# A Nanobody Against a Bacterial N-Acetyltransferase Domain

The most distinctive feature of this site was an arginine on a target helix, long and positively charged, which an aspartate of the starting binder met with a salt bridge. The target was a bacterial N-acetyltransferase domain-containing protein; enzymes of this family transfer acetyl groups from acetyl-coenzyme A. The binder was a nanobody. Every structure and outcome below was computed by a predictive model; no assay measured any of them.

Target sequence: MITILKISNEEVADIVPLLKELYMELGEESESIEFLNENLINEILYSGLTDIYLAKYDNEKVGIFTLTENQAIYAGGKYGSLDEMYVIPEYRNKNIGKLMIDKIKEIGKEKSWERIDVTAPTEKIWERTVHFYKNNGFVFTGPKLKLKINRHN

Starting nanobody: QVQLQESGGGLVQAGGSLRLSCAASGTFFSRATMGWYRQAPGKEREFVAAITYYGKAHYADSVKGRFTISRDNAKNTVYLQMNSLKPEDTAVYYCAVMALAYYGPDGPDYWGQGTQVTVSS

Predicted complex (target, then binder):
Amino acid sequence: MITILKISNEEVADIVPLLKELYMELGEESESIEFLNENLINEILYSGLTDIYLAKYDNEKVGIFTLTENQAIYAGGKYGSLDEMYVIPEYRNKNIGKLMIDKIKEIGKEKSWERIDVTAPTEKIWERTVHFYKNNGFVFTGPKLKLKINRHN
Amino acid sequence: QVQLQESGGGLVQAGGSLRLSCAASGTFFSRATMGWYRQAPGKEREFVAAITYYGKAHYADSVKGRFTISRDNAKNTVYLQMNSLKPEDTAVYYCAVMALAYYGPDGPDYWGQGTQVTVSS
């Protein structure tokens, strides 16, 4: 039995290992992993803009996704960002990703979002993950670029 | 083209050991999660073990403590050391390359041809 539910405050510690595994697989620099801790997650949840959902198979934690509510004129108002999505290797042939996308679409409807955005990895090894998103209705909108800013203010 | 070549299967008595190897050719899989699946006659293919490119191993409950997965990224080769084998471990064992953070229903990106492991009582 697979369930996908918003986490409780008591579950914050439980999601840290899952996020760490995702960042390691993405090839994240040590900075991303070093940022990862319960205090940061609690601050993000306190903002009220980000929700975290945990997928369980029976009692085993098998997947996670996070959604952040944003606003933009080009998006027609409120929209969602799918910033993390992960399924542990043991469960990658059980269609859990589709169940997560269905839940994400349901959440977007409940929140009256105009669209949901995801940033897909660009390396060739991630090609099937990009195709998965496309098969679920996501379309390419352009490259995403970042500029690192030193946070002192 | 990606090809996966398994070796090391065979017939073994219960309580015995085997070591499976899987070599990947023509590939950039040093960043991939590699894994093993198995399929017994009349059953669905089931997960056995996986190892990430940075060495984190994952196991099915039925094999924890008995099987060890490892990899040699320089050789693009993954290994499965199978100890304390039981008749229930009899299956065709498939090497697989698993998409990182995979989300879809269709399983690993690439499969080997499989190697038979038979455990006699």

Residues are numbered sequentially along each chain, not by an antibody scheme. The arginine was target Arg128, and its partner was binder Asp109, in CDR3. Elsewhere in the starting complex, CDR1 residue Arg31 formed a salt bridge with target Glu123, CDR2 lay along target residues Glu21, Met24, Glu25 and Glu90, and CDR3 reached target residues Met85, Tyr86, Arg92 and Trp126. Each candidate below was compared with the incumbent, the best design up to that point.

1. Lys56 to Ile and His58 to Arg, both in CDR2, were tried together on the starting design. With them in place, the binder was predicted to bind the target much more loosely, and the incumbent stayed. Lys56 had lain against target Glu21, while His58 had packed on Pro89 and Glu90 and hydrogen-bonded to Glu90. The model found no dependable placement for the candidate, so its new contacts could not be read. Ile gave up a positive charge near Glu21, a possible reason, but the two mutations were not separated.

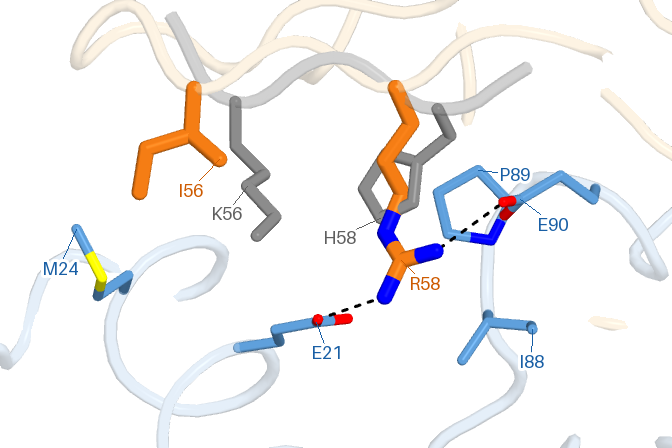
Lys56 to Ile and His58 to Arg near target Glu21, Pro89 and Glu90, with old side chains gray, new ones orange and target residues blue. Dashes in these pictures mark polar contacts in a single prediction; a bond that most other predictions lack is treated as absent in the text.

2. Arg31 to Lys in CDR1 was paired with Tyr103 to Ala in CDR3. For this candidate, the interface was predicted to bind about as well as before, and the incumbent stayed. Lys31 kept the salt bridge with target Glu123 but lost the hydrogen bond to the backbone of Leu26 and the packing on Ile125. Tyr103 had packed on several residues, including Tyr86 and Phe132, and Ala103 held no lasting contact. The retained charge pair may have helped, though the pairing hides each mutation's share.

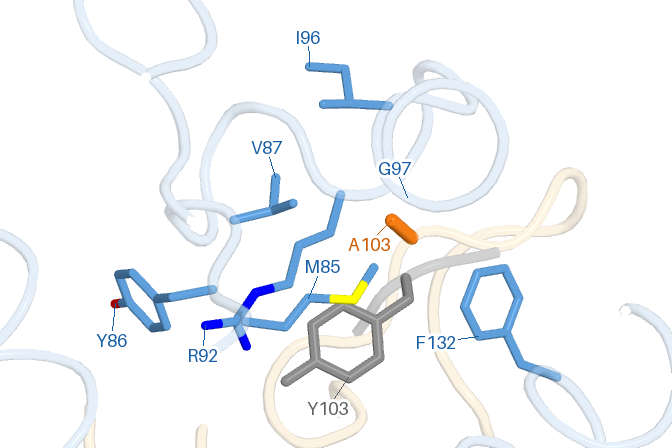
Tyr103 to Ala near target Met85, Tyr86 and Phe132.

3. Asp109 to Ile in CDR3, compared with the incumbent, produced roughly equivalent binding by prediction, and was not carried forward. Asp109 had packed on target Arg128 and formed a salt bridge with it. Ile109 lost that charge pair, but packed on Trp126 and Arg128 and made a backbone hydrogen bond to Arg128. Greasy contact with Trp126 plausibly offset the missing charge.

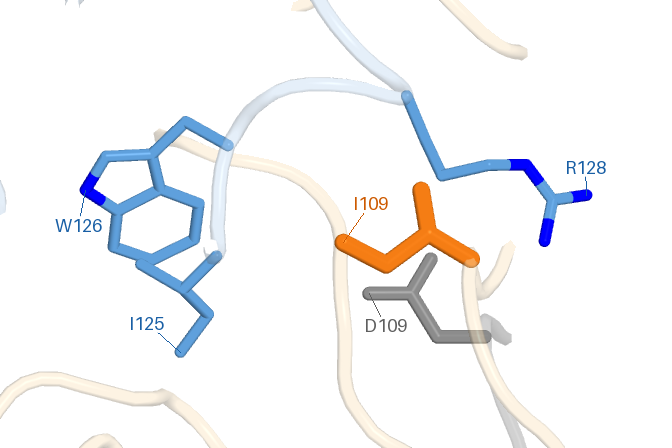
Asp109 to Ile near target Ile125, Trp126 and Arg128.

4. Met98 to Gln and Gly107 to Glu were both placed in CDR3. The interaction between the target and this candidate was predicted to benefit, and it became the incumbent. Met98 had only packed on target Pro89 and Arg92; Gln98 kept that packing and added hydrogen bonds to Arg92 and to the backbone of Pro89. Gly107 had offered a backbone hydrogen bond to Arg128, whereas Glu107 made only slight contact with Asn93 and Arg128. The polar side chain of Gln98 may account for part of the gain, but the mutations came together.

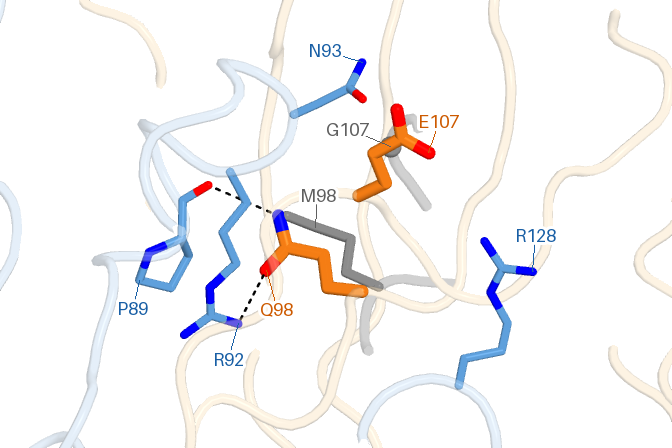
Met98 to Gln and Gly107 to Glu near target Pro89, Arg92, Asn93 and Arg128.

5. Ala99 to Val and Tyr103 to Arg, again in CDR3, followed. With both adopted, the binder was expected to hold the target far more loosely, and the incumbent stayed. Ala99 had sat lightly by target Glu25 and Arg92. Tyr103 now packed on residues including Val118, Pro121 and Tyr133, and hydrogen-bonded to the backbone of Thr119. The candidate's predicted placement was unreliable. Arg103 exchanged an aromatic ring for a charged chain among partly greasy neighbors, which may have hurt, but Val99 could also have contributed.

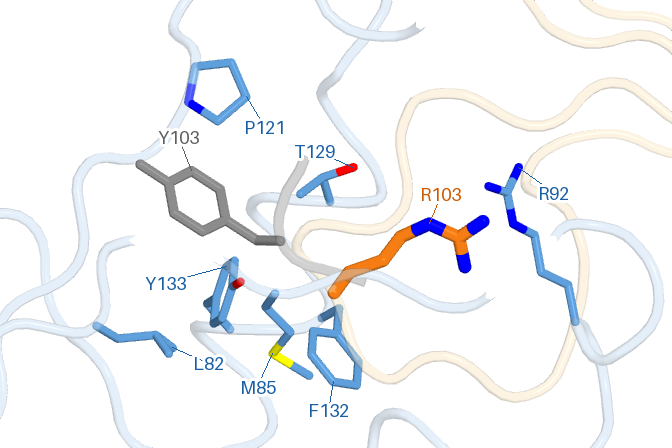
Tyr103 to Arg, laid onto the earlier design's pose, near target Pro121, Thr129 and Tyr133.

6. Tyr53 to Phe in CDR2 was combined with Gln98 to Asp in CDR3. For this candidate, the interface was predicted to bind much worse, and the incumbent stayed. Tyr53 had hydrogen-bonded to the backbone of target Met24 and packed on Glu25 and Gly27; Gln98 had held Pro89 and Arg92. No trustworthy pose emerged. Phe53 could not replace the hydrogen bond made by the Tyr side chain, a likely cost, though Asp98 changed at the same time.

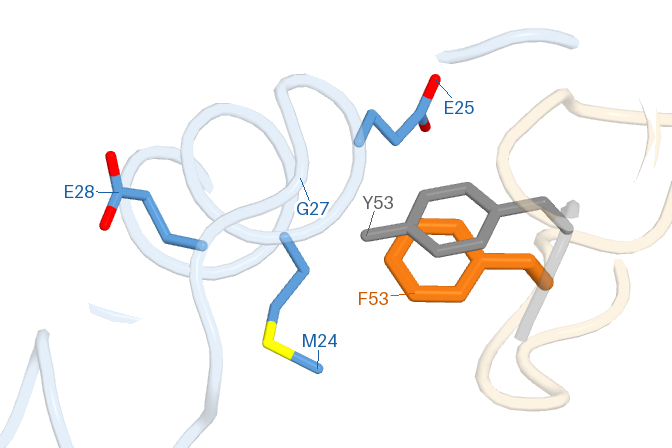
Tyr53 to Phe near target Met24, Glu25 and Gly27.

7. Tyr59 to Gln in CDR2 and Asp106 to Phe in CDR3, compared with the incumbent, produced much looser binding by prediction, and were dropped. Tyr59 had made only passing contact with target Glu90. Asp106 was far more engaged: its side chain hydrogen-bonded to the backbone of Asn95, Ile96 and Gly97, and its own backbone paired with that of Asn93. The candidate could not be placed with confidence. Phe106 lacked a polar group to renew the side-chain bonds, which probably mattered.

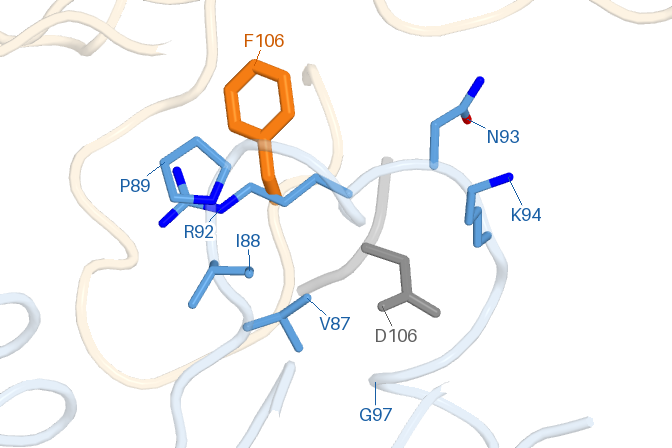
Asp106 to Phe, laid onto the earlier design's pose, near target Asn93 and Gly97.

8. Tyr54 to Asp in CDR2 was tested alone. The interaction between the target and this candidate was predicted to suffer severely, and the incumbent stayed. Tyr54 had packed on target Met24. With Asp54, the model lost a reliable pose. A small, negatively charged side chain was probably a poor substitute for an aromatic ring beside Met24, with the acidic Glu21 and Glu25 nearby.

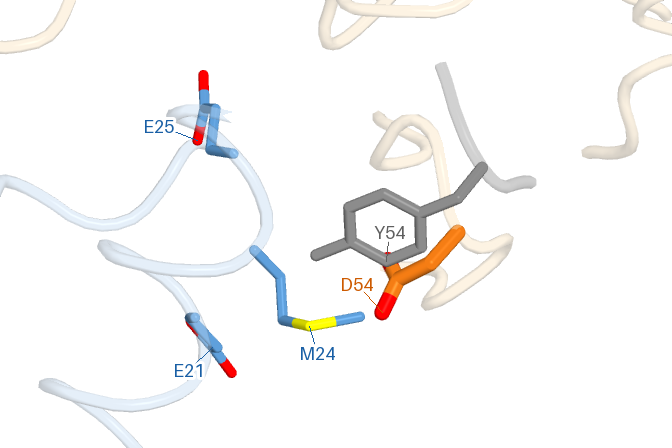
Tyr54 to Asp near target Glu21, Met24 and Glu25.

9. Lys56 to Asn in CDR2 was joined with Tyr102 to Thr in CDR3. With these mutations, the binder was modelled as gripping the target much more loosely, and the incumbent stayed. Lys56 had formed a salt bridge with target Glu21; Tyr102 had packed on Leu22 and Leu26 and shared a backbone hydrogen bond with Met85. The new pose was too uncertain to interpret. Asn56 removed a charge and Thr102 an aromatic ring, so either loss may have contributed.

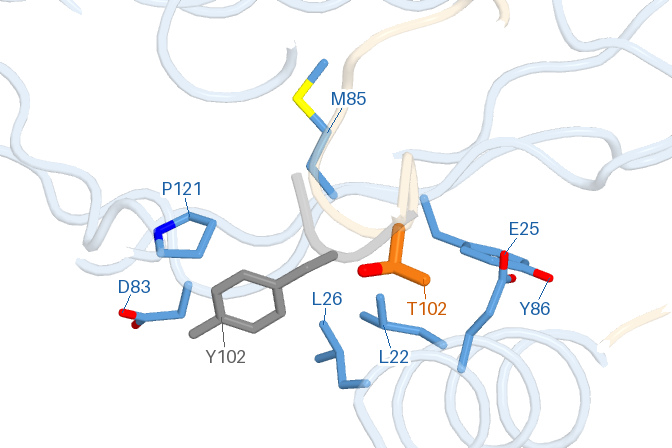
Tyr102 to Thr, laid onto the earlier design's pose, near target Leu22, Leu26 and Met85.

10. Tyr103 to Asp and Pro105 to Ser were introduced together in CDR3. For this candidate, the interface was predicted to bind better, and it became the incumbent. The binder shifted on the target. Tyr103 and Pro105 had packed around Thr129; Asp103 instead formed a salt bridge with Arg128 and hydrogen-bonded to the backbone of Asn93, while Ser105 made a backbone hydrogen bond to Arg128. The new opposite charge near Arg128 plausibly helped, but neither mutation was isolated.

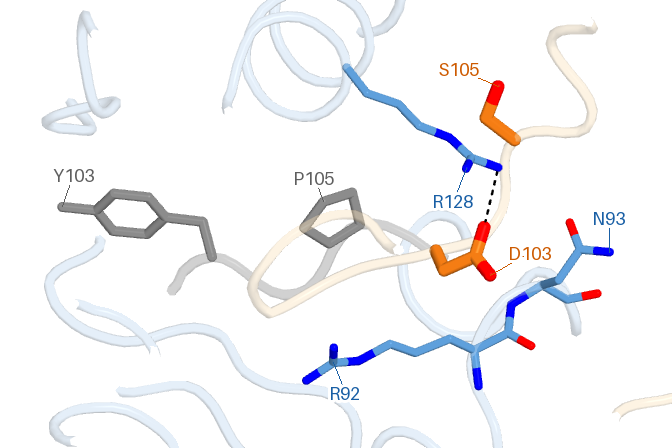
Tyr103 to Asp and Pro105 to Ser near target Arg92, Asn93 and Arg128, with the old binder laid onto the new pose.

11. Tyr53 to Leu in CDR2, compared with the incumbent, produced far looser binding by prediction, and was not kept. Tyr53 had still hydrogen-bonded to the backbone of target Met24 and packed on Glu25. No pose for Leu53 could be relied upon. Leu has no polar side-chain group to make that hydrogen bond, which probably explains at least part of the loss.

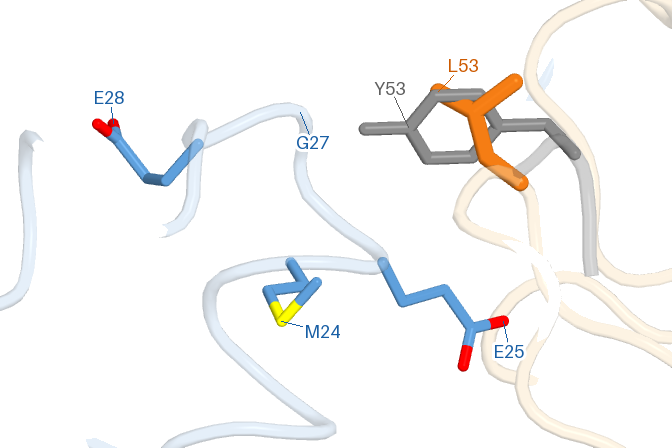
Tyr53 to Leu near target Met24, Glu25 and Gly27.

12. Thr33 to Ser in CDR1 came with Ser105 to Asp in CDR3. The interaction between the target and this candidate was predicted to suffer badly, and the incumbent stayed. Thr33 had hydrogen-bonded to target Glu25, and Ser105 had made its backbone hydrogen bond to Arg128. The model gave no secure placement. Ser can also hydrogen-bond, and Asp would ordinarily suit a nearby Arg, so the earlier contacts did not explain the result.

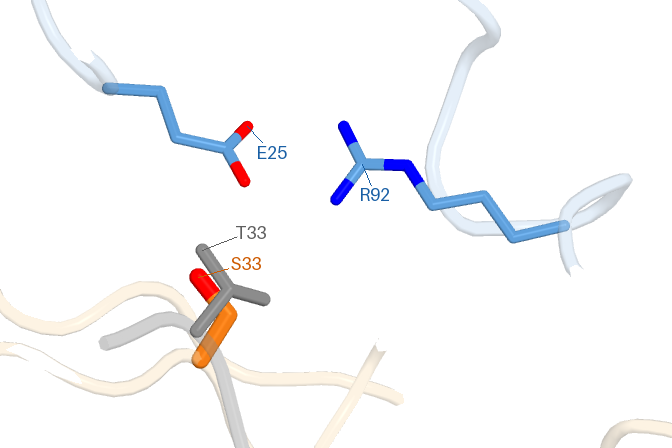
Thr33 to Ser near target Glu25 and Arg92.

13. Tyr53 to His in CDR2 was made alone. With it in place, the binder was predicted to bind the target more tightly, and the candidate became the incumbent. Tyr53 had hydrogen-bonded to the backbone of target Met24; His53 did so to the backbones of both Met24 and Glu25, and still packed on Glu25. The retained polarity of the side chain probably mattered. Elsewhere, Glu107 gained a hydrogen bond to target His131.

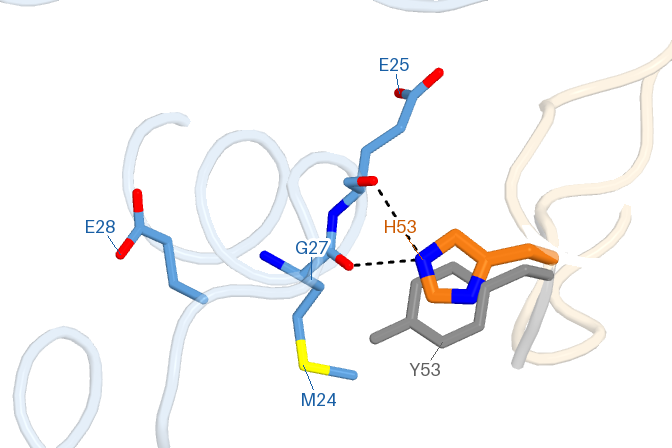
Tyr53 to His near target Met24, Glu25 and Gly27.

14. Tyr54 to Phe in CDR2 was likewise a single mutation. For this candidate, the interface was predicted to bind worse, though not drastically so, and the incumbent stayed. Tyr54 had packed on target Met24, and Phe54 packed on both Met24 and Glu25. The aromatic ring therefore kept its place, and the contacts did not explain the loss.

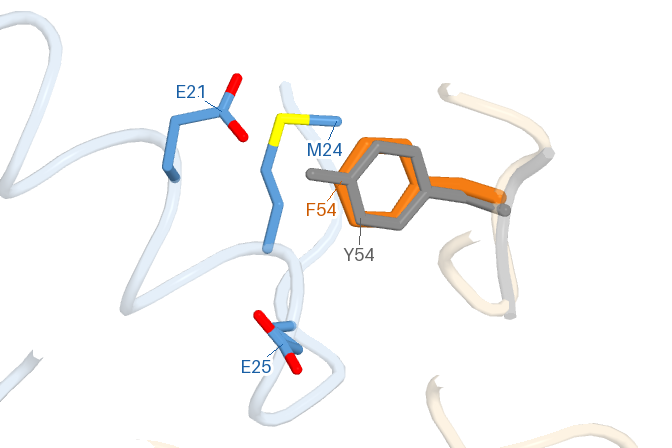
Tyr54 to Phe near target Glu21, Met24 and Glu25.

15. Ala50 to Glu in CDR2 and Val97 to Ile in CDR3, compared with the incumbent, produced much looser binding by prediction, and were set aside. Ala50 had brushed against target Pro89, and Val97 had made a backbone hydrogen bond to Arg128. The candidate had no reliable pose. Glu50 put a larger, charged side chain near Pro89 and Glu90, a plausible source of trouble, but Ile97 was not tested separately.

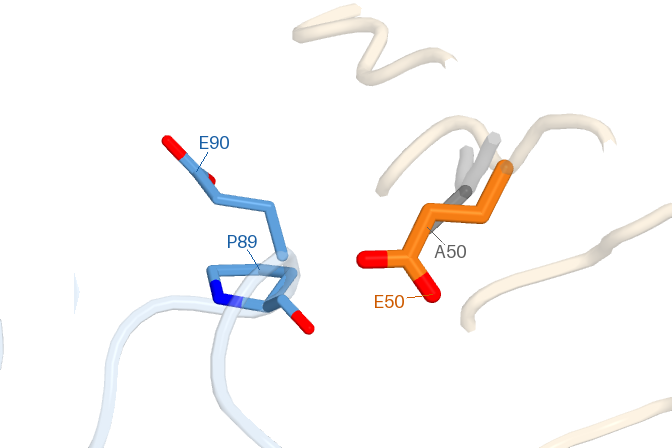
Ala50 to Glu near target Pro89 and Glu90.

16. Val97 to Leu and Tyr110 to Trp were paired in CDR3. The interaction between the target and this candidate was predicted to suffer greatly, and the incumbent stayed. Val97 had made a backbone hydrogen bond to target Arg128, but Leu97 only grazed that residue. Trp110 packed on Arg128 as Tyr110 had. Glu107 also lost its hydrogen bond to His131. The larger Leu97 may have disturbed the local fit, although Trp110 was larger too.

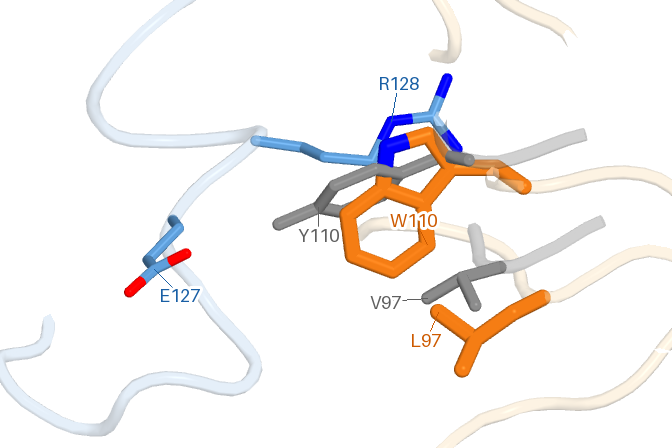
Val97 to Leu and Tyr110 to Trp near target Glu127 and Arg128.

The overall best design was the candidate from the thirteenth trial, carrying Tyr53 to His, Met98 to Gln, Tyr103 to Asp, Pro105 to Ser and Gly107 to Glu. It was predicted to bind much more tightly than the starting nanobody.

Final nanobody: QVQLQESGGGLVQAGGSLRLSCAASGTFFSRATMGWYRQAPGKEREFVAAITHYGKAHYADSVKGRFTISRDNAKNTVYLQMNSLKPEDTAVYYCAVQALAYDGSDEPDYWGQGTQVTVSS

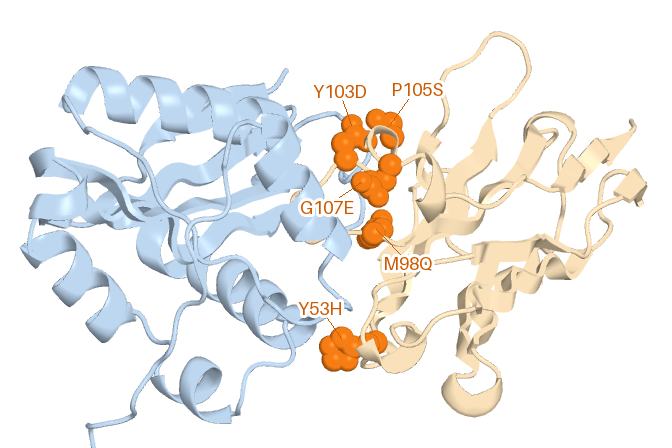
The whole final complex, with the target pale blue, the binder pale orange and the side chains that differ from the start shown as orange spheres.

## What this target wants from a binder

The predictions favor a CDR2 that combines polarity with an aromatic ring. At binder position 53, they favor a side chain able to hydrogen-bond to the backbone of target Met24: His surpassed Tyr, while Leu failed alone and Phe failed in company. At position 54 they favor Tyr; Phe was worse and Asp far worse. Lys56 is best kept for its salt bridge with target Glu21, since both replacements failed, though always beside another mutation.

In CDR3, the predictions favor Gln98 against target Pro89 and Arg92, and Leu100 packed among Leu22, Leu26 and Trp126. Near Asn93 and Arg128 they favor Asp103 with Ser105, a pair never separated. Tyr103 to Ala changed little and Arg103 accompanied a large loss, each beside another mutation. Glu107 may help through His131. Val97 is safest left alone, as Ile and Leu both appeared in failed pairs.

The main things to avoid are greasy replacements at position 53, an acid at position 54 and, more tentatively, loss of the positive charge at position 56. Acidic side chains are not a general remedy for the target's arginines: Asp98 and Asp105 both appeared in candidates predicted to bind far worse.